Substitutions in a minibinder against Flavobacterium Immunity protein 26

The target was Immunity protein 26 from Flavobacterium, represented by a sequence that may be a single domain of it: MMFEKGHLFYFKEYIFKNGNEPKNKFFLVLKTIENGFIAAILPTKVESLHANIEKNHGCISFPEKCICCYYIPKDVVVTNNNFSFKLDTYLYAQYVFDESEVNLLSTYQIEDIEFKGKLTDEEFDKIIDCFSNSALLPRKFRKDQFKL

The starting design was a helical minibinder of 69 residues: QKRVRLTEATLRDALAKYRFLRKTHNISLQRFARWYARRVRRRAAAAGLSMSSSDEEEFMSSLYDTINQ

Computed backbone of the complex, before any changes:
Amino acid sequence: MMFEKGHLFYFKEYIFKNGNEPKNKFFLVLKTIENGFIAAILPTKVESLHANIEKNHGCISFPEKCICCYYIPKDVVVTNNNFSFKLDTYLYAQYVFDESEVNLLSTYQIEDIEFKGKLTDEEFDKIIDCFSNSALLPRKFRKDQFKL
Amino acid sequence: QKRVRLTEATLRDALAKYRFLRKTHNISLQRFARWYARRVRRRAAAAGLSMSSSDEEEFMSSLYDTINQ
Repeated sequence: MMFEKGHLFYFKEYIFKNGNEPKNKFFLVLKTIENGFIAAILPTKVESLHANIEKNHGCISFPEKCICCYYIPKDVVVTNNNFSFKLDTYLYAQYVFDESEVNLLSTYQIEDIEFKGKLTDEEFDKIIDCFSNSALLPRKFRKDQFKL
Repeated sequence: QKRVRLTEATLRDALAKYRFLRKTHNISLQRFARWYARRVRRRAAAAGLSMSSSDEEEFMSSLYDTINQ
């Protein structure tokens, strides 16, 4: 299985590093690195932090409120193979992380990871631009081989 | 539809994965056991085999007993 930039995966019962209950999660690969990749995990819930904020498809940035996310409305096609999310979806710059391909494949079987499609170049580039300009993106991902 | 067989090899794989994930992801035994059993069920379904709820519970019990020794 190849984890390439723009690839969207659905992980069945992803195990979190904090030991929380495993949950099904979407991952968007942002960049391939040596022996792994950088990805954004999609949260499963949208809380009150979005109350009274006008939400349009695209980057939402209010640095003074510690908000930087990329908003994708439900039913908007985002991949080359016509995939769309069934729920309003937010990608948060602060939850970008890197992962070891070896560790991932030692934990999960191919049946646990479903490829959903590759984001269109337009959608992907907007996400990268949104995150790269954010102070909430962890410093690790703003330099050297981990730079988005 | 044929039933999945839960062997000693399955239990050994589960124990090795549990030790790794406990150390690296702080997963509890209870959460791991349910997670592992559901994955066995999914793999069985992909192969055209079935696994009952009682088979799953028996597996979890065996895993608990082995680890608590």

The site on the target combined a loop stretch from K12 to P22 with a partly helical stretch from N103 to D112. It offered nonpolar surface at I15, F16, P22 and Y108, and acidic side chains at E13, E21, E111 and D112. All structures and outcomes described here came from computation, not from experiment. Each design was made from, and compared with, the best one so far, called the reference. Residues below belong to the binder unless assigned to the target.

With K23→E, the predicted association of the binder with the target seemed to hold. Neither side chain at this helix 1 position made a lasting contact with the target, which probably explains why a charge reversal was tolerated. R39 lost its hydrogen bond to the backbone of target T107 at no evident cost. The starting design remained the reference.

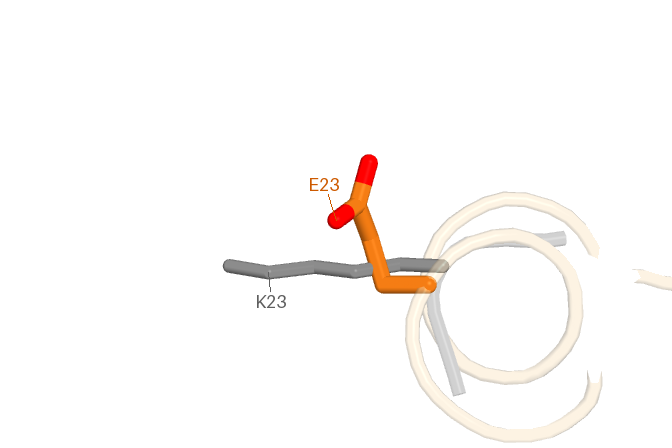
K23→E, with the old side chain in gray and the new in orange; target residues, blue in close-ups, are too distant to be drawn here. Each close-up shows one of several predicted models, with close polar atoms joined by dashes; a bond that most other predictions lack is treated as absent in the text.

On a quick modeling pass, H25→Y seemed to hurt binding. In helix 1, H25 had rested against target I15, F16 and K17, with a hydrogen bond from its backbone to that of target G19. The tyrosine variant could not be placed reliably and was dropped. Its larger ring may have fitted this loop poorly.

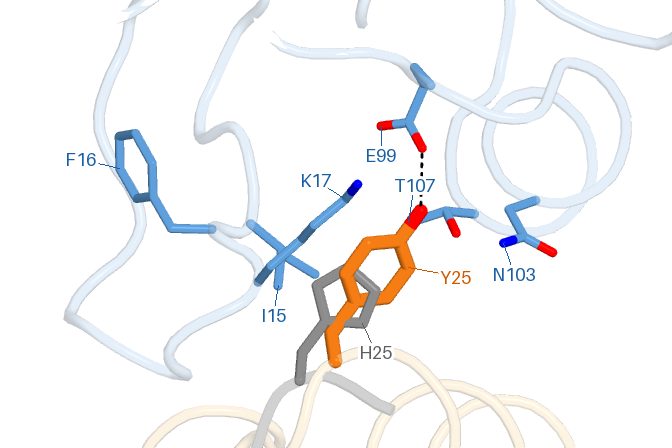
H25→Y, shown with target residues including I15, F16 and K17.

Adding F20→L + H25→M was predicted to make binding weaker. F20, in helix 1, had only grazed target N103, S106 and T107, whereas H25 had lain against the target loop. Losing the histidine was a plausible cause, but the new binding geometry was uncertain and the two effects could not be separated. Neither substitution was kept.

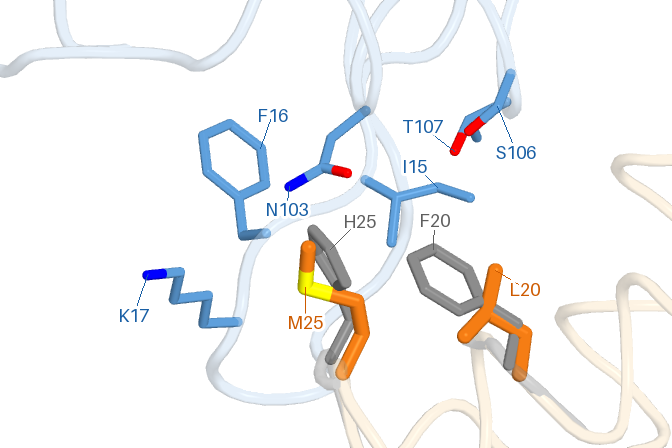
F20→L + H25→M, shown with target I15, F16, K17, N103, S106 and T107.

With R38→H, the binder gripped the target better in the model. In helix 2, R38 had formed a salt bridge with target E13, and histidine stayed against that glutamate through a hydrogen bond. Elsewhere, R31 reached target P22 and A46 reached target E111, while R39 exchanged its bonds to target T107 and D112 for a backbone hydrogen bond with target Q109. The shorter side chain may have let the helix settle more favorably. This design became the reference.

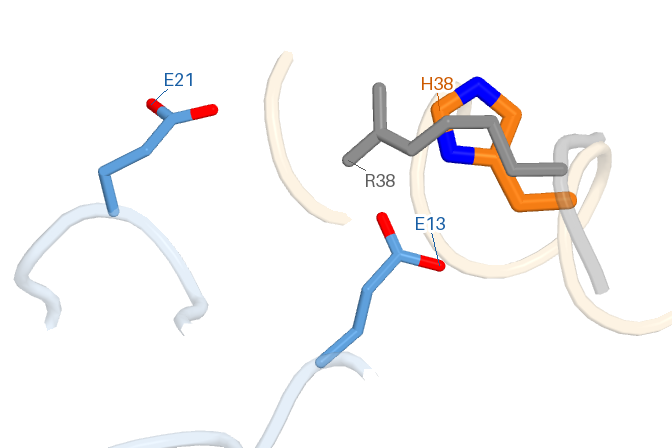
R38→H, shown with target E13 and E21.

Relative to the reference, R31→T was predicted to bind far worse. From helix 2, the arginine had lain along target N20, E21 and P22, forming a salt bridge with target E21 and a hydrogen bond to the backbone of target G19. No dependable arrangement emerged with threonine, suggesting that this version of the binder relied on those contacts. The reference was unchanged.

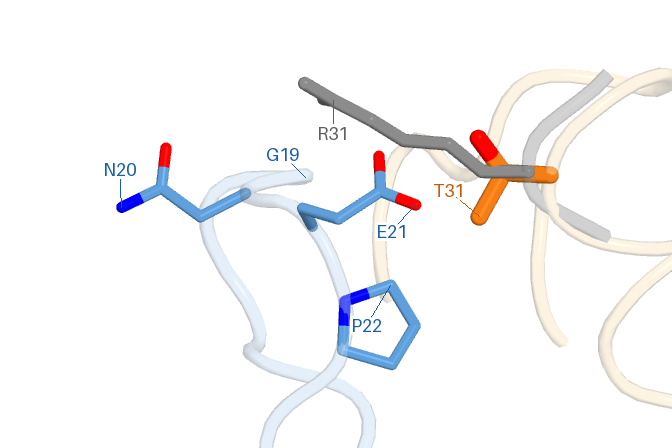
R31→T, shown with target G19, N20, E21 and P22.

Modeling suggested that, upon H25→I, the binder lost much of its affinity for the target. The complex was too uncertain to interpret, and the design was set aside. A branched aliphatic side chain may be unable to reproduce the fit of the flat, polar imidazole against target I15, F16 and K17.

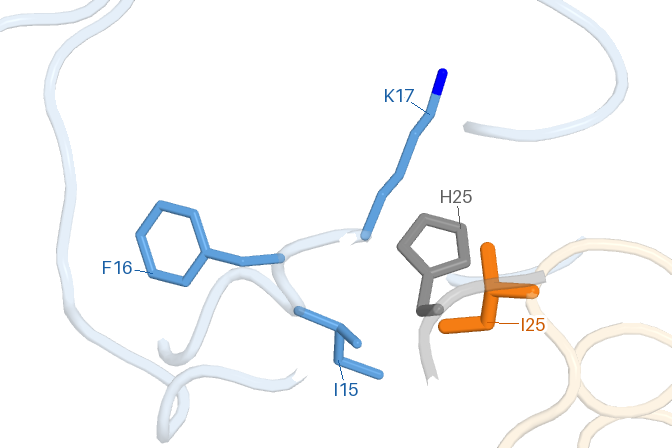
H25→I, shown with target I15, F16 and K17.

With R42→A, the predicted association deteriorated sharply. R42, in helix 2, had touched target K12 and formed salt bridges with target E13 and D112, linking both stretches of the site. Alanine has neither the reach nor the charge for this, a likely reason why no clear binding mode was found. Arginine was retained.

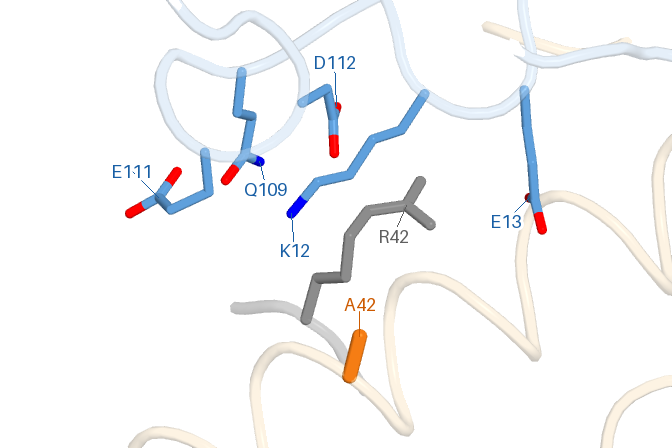
R42→A, shown with target K12, E13, Q109, E111 and D112.

In a quick computed comparison, R43→F + A46→L seemed binding-neutral. Both sat in helix 2. Phenylalanine lay against target E111 and D112, where arginine had met target Q109, and leucine kept alanine's contact with target E111. R39 left target Q109 and regained its salt bridge with target D112, while F20 gained a contact with target S106 and binder K17 lost its hydrogen bond there. Gains and losses may have cancelled, and the pair was not carried forward.

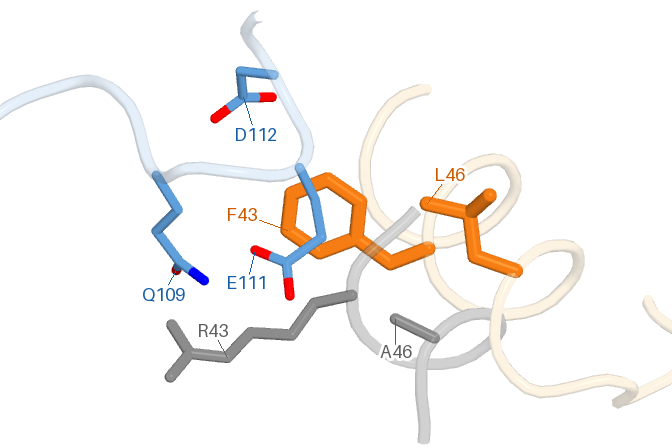
R43→F + A46→L, shown with target Q109, E111 and D112.

Adding I27→W was expected to make binding much weaker. I27, in a binder loop, had nestled against target I15, which L21, H25 and W35 also contacted. The variant had no trustworthy placement, perhaps because an indole was too bulky for this cluster, and it was discarded.

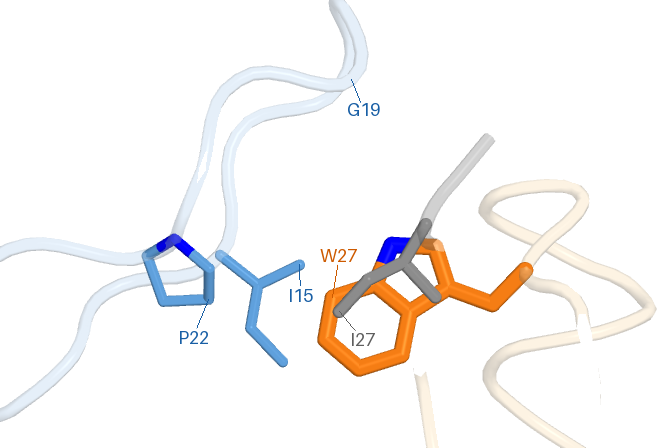
I27→W, shown with target I15, G19 and P22.

With R34→D, the modeled binder gripped the target far worse. R34, in helix 2, had formed a salt bridge with target E21. Aspartate would turn that attraction into repulsion, although the new complex was too poorly defined to show it. The reference kept its arginine.

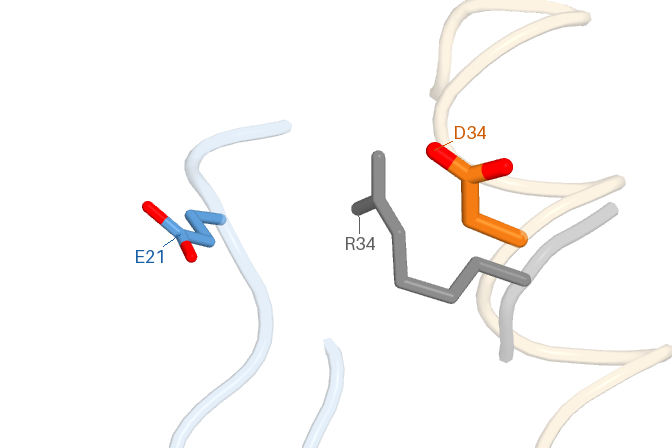
R34→D, shown with target E21.

Relative to the reference, F20→M was predicted to bind about the same. Phenylalanine had only brushed target T107, and methionine made similarly faint contact with target S106 and T107. The position appeared peripheral, and the substitution was not adopted.

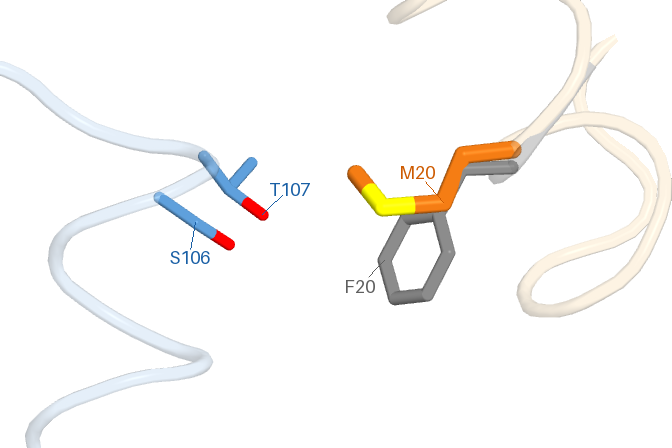
F20→M, shown with target S106 and T107.

Modeling suggested that, upon R39→I, the binder lost a great deal of affinity. In the reference, this helix 2 arginine had leaned on target Q109 and shared a backbone hydrogen bond with it. Isoleucine gave no reliable complex and was dropped. Its branched, nonpolar bulk may have been unsuited to the polar surface around target Q109 and D112.

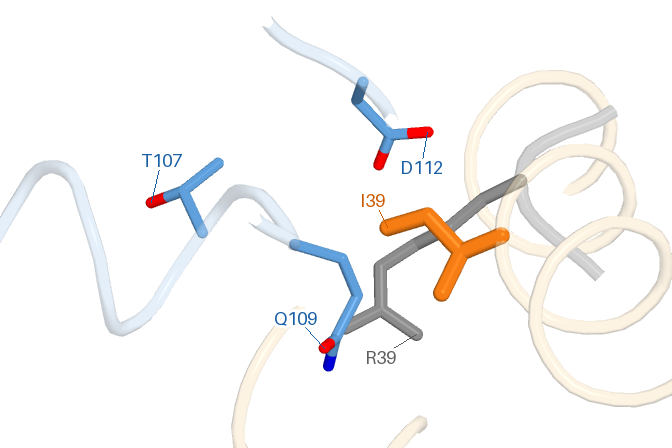
R39→I, shown with target T107, Q109 and D112.

With R39→M + R42→K, the computed association seemed to deteriorate greatly, and the binder's placement became uncertain. Methionine removed a charge near target Q109 and D112. Lysine kept its position's charge but lacked the broad guanidinium group that had spanned target E13 and D112. Either or both could have been responsible, and neither was kept.

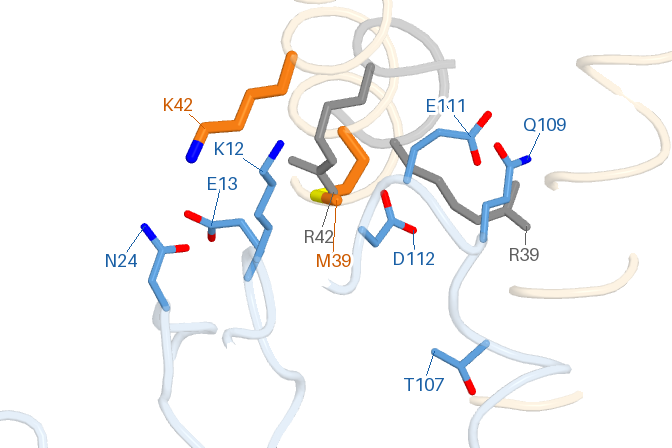
R39→M + R42→K, shown with target residues including K12, E13, Q109 and D112.

On a quick modeling pass, R39→S seemed to help binding. Serine gave up arginine's contacts with target Q109 and formed a hydrogen bond to target D112, while R43 gained a contact with target E111. Set beside the isoleucine result, this suggested that a small polar side chain suited the spot better than a nonpolar one. The new reference carried R38→H + R39→S.

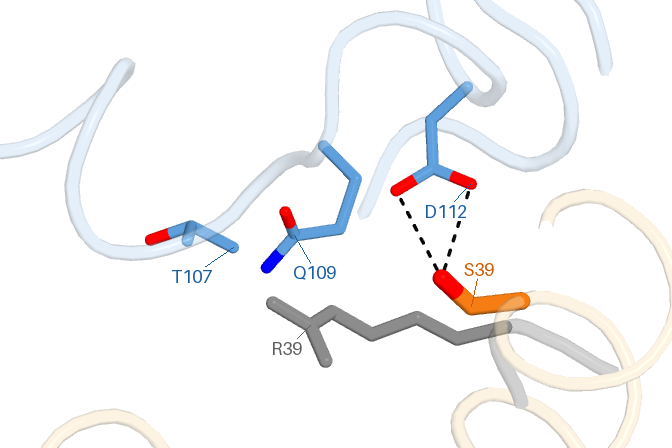
R39→S, shown with target T107, Q109 and D112.

Adding R31→T + S50→E was predicted to make binding tighter. Threonine replaced the salt bridge to target E21 with a hydrogen bond and touched target P22, giving up target G19 and N20. Position 50, in a loop, had no persistent target contact before or after. R31→T alone had fared far worse earlier, so the difference could have come from S39, E50 or both, and the contacts did not settle which. Both substitutions entered the reference.

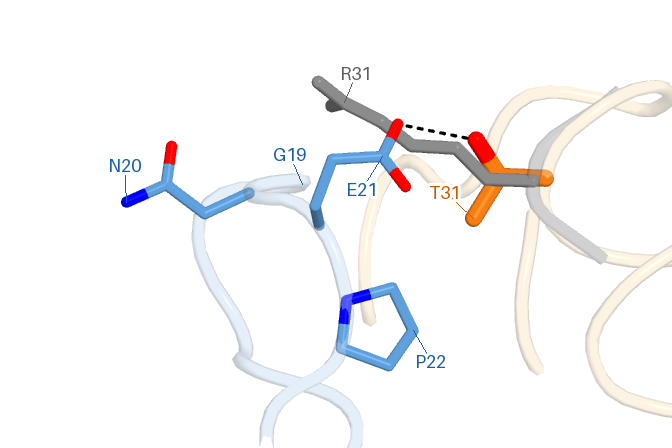
R31→T, shown with target G19, N20, E21 and P22.

With I67→L, the binder gripped the target about the same in the model. Neither residue at this helix 3 position engaged the target consistently, so exchanging similar nonpolar side chains probably left the interface undisturbed. The reference kept I67.

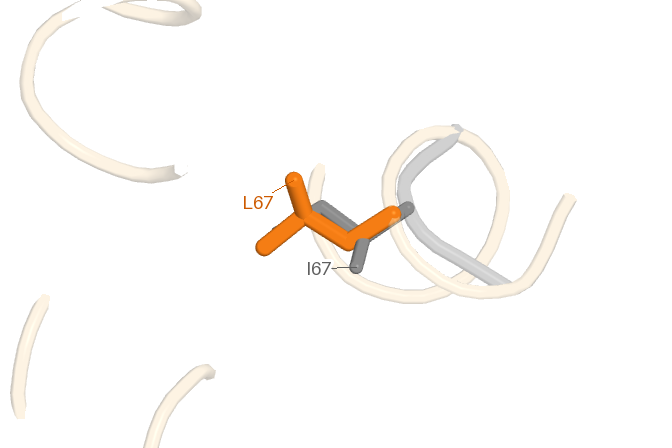
I67→L, with no target residue near enough to be drawn.

Relative to the reference, W35→R was predicted to bind far worse. From helix 2, the tryptophan had contacted target E13, I15, P22, T107 and Y108 and donated a hydrogen bond to the backbone of target E13. A flexible, charged arginine probably could not replace that broad ring at the center of the site. The variant found no well-defined position and was discarded.

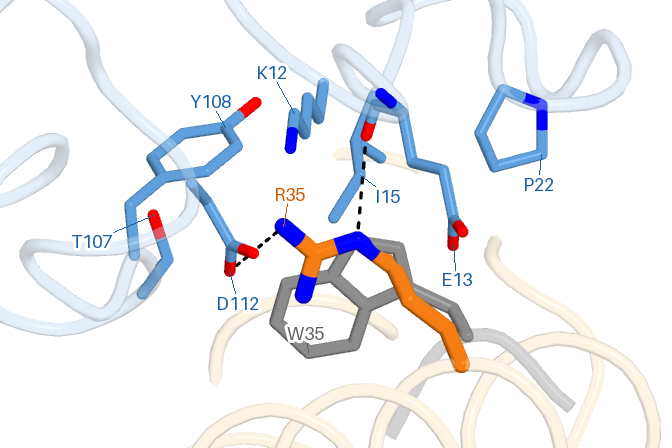
W35→R, shown with target residues including E13, I15, P22, T107 and Y108.

Modeling suggested that, upon H25→Q, the binder lost much of its affinity. Yet glutamine preserved the contacts with target I15, F16, K17 and G19, and even added a hydrogen bond to the backbone of target K17. The contacts therefore did not explain the loss. Histidine stayed in the reference.

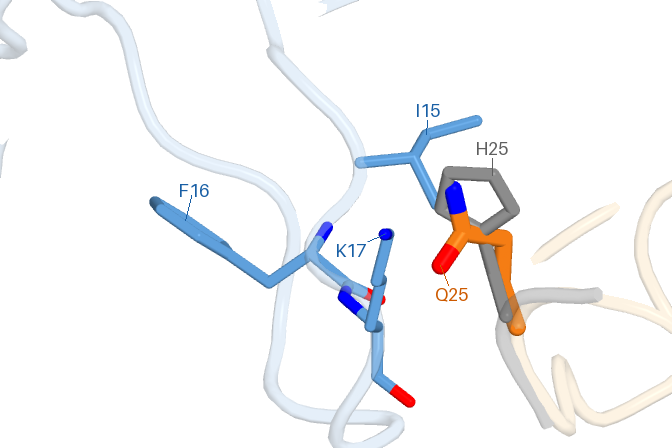
H25→Q, shown with target I15, F16 and K17.

With H25→I, now made on the updated reference, the predicted association again deteriorated sharply. Isoleucine touched only target K17, losing target I15 and F16 and the backbone hydrogen bond with target G19. I27 also came away from target I15, suggesting that histidine helped seat the neighboring binder loop. The substitution was not kept.

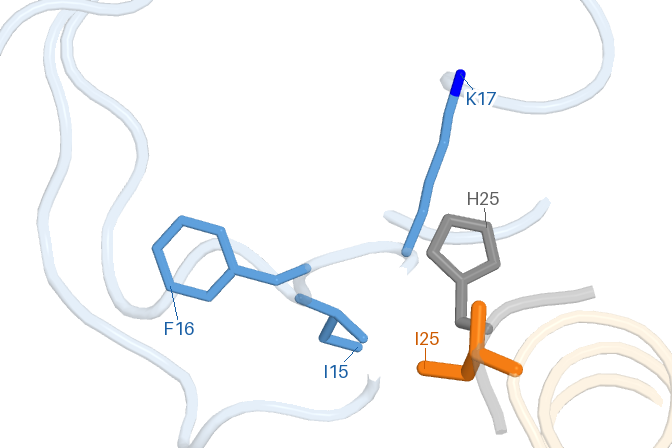
H25→I, shown with target I15, F16 and K17.

The best design overall carried R31→T + R38→H + R39→S + S50→E. It ranked far above the starting design, and its interface was predicted with confidence. Its sequence was: QKRVRLTEATLRDALAKYRFLRKTHNISLQTFARWYAHSVRRRAAAAGLEMSSSDEEEFMSSLYDTINQ

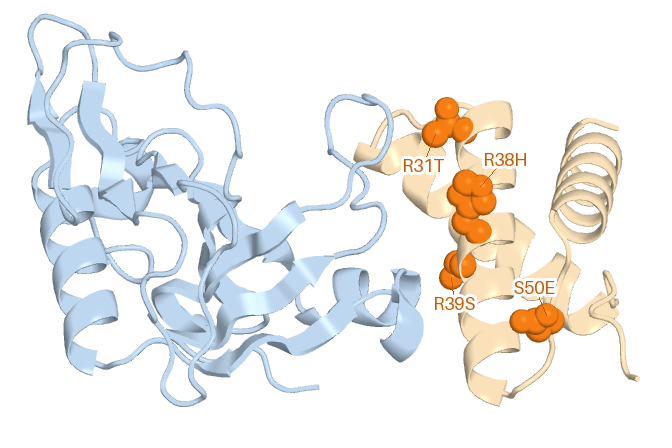
The final complex, with the target in pale blue, the binder in pale orange and the side chains that differ from the start as orange spheres.

Taken together, the predictions favored a binder that surrounded target I15 with L21, H25, I27 and W35. They preferred tryptophan at 35 to reach both stretches of the site, a compact nonpolar residue at 27, and histidine at 25 over every alternative tried. Along helix 2, they favored partners for the target's acidic residues: arginine at 34 for target E21, arginine at 42 for target E13 and D112, and shorter hydrogen-bonding side chains at 38 (histidine, for target E13) and 39 (serine, for target D112). Threonine at 31 was favored only in the company of S39 and E50. The substitutions tried at 23, 43, 46 and 67 made little difference, as did methionine at 20. The predictions argued against replacing H25 or W35, adding bulk at 27, placing a large nonpolar residue at 39, and removing or reversing the positive charge at 42 and 34, respectively.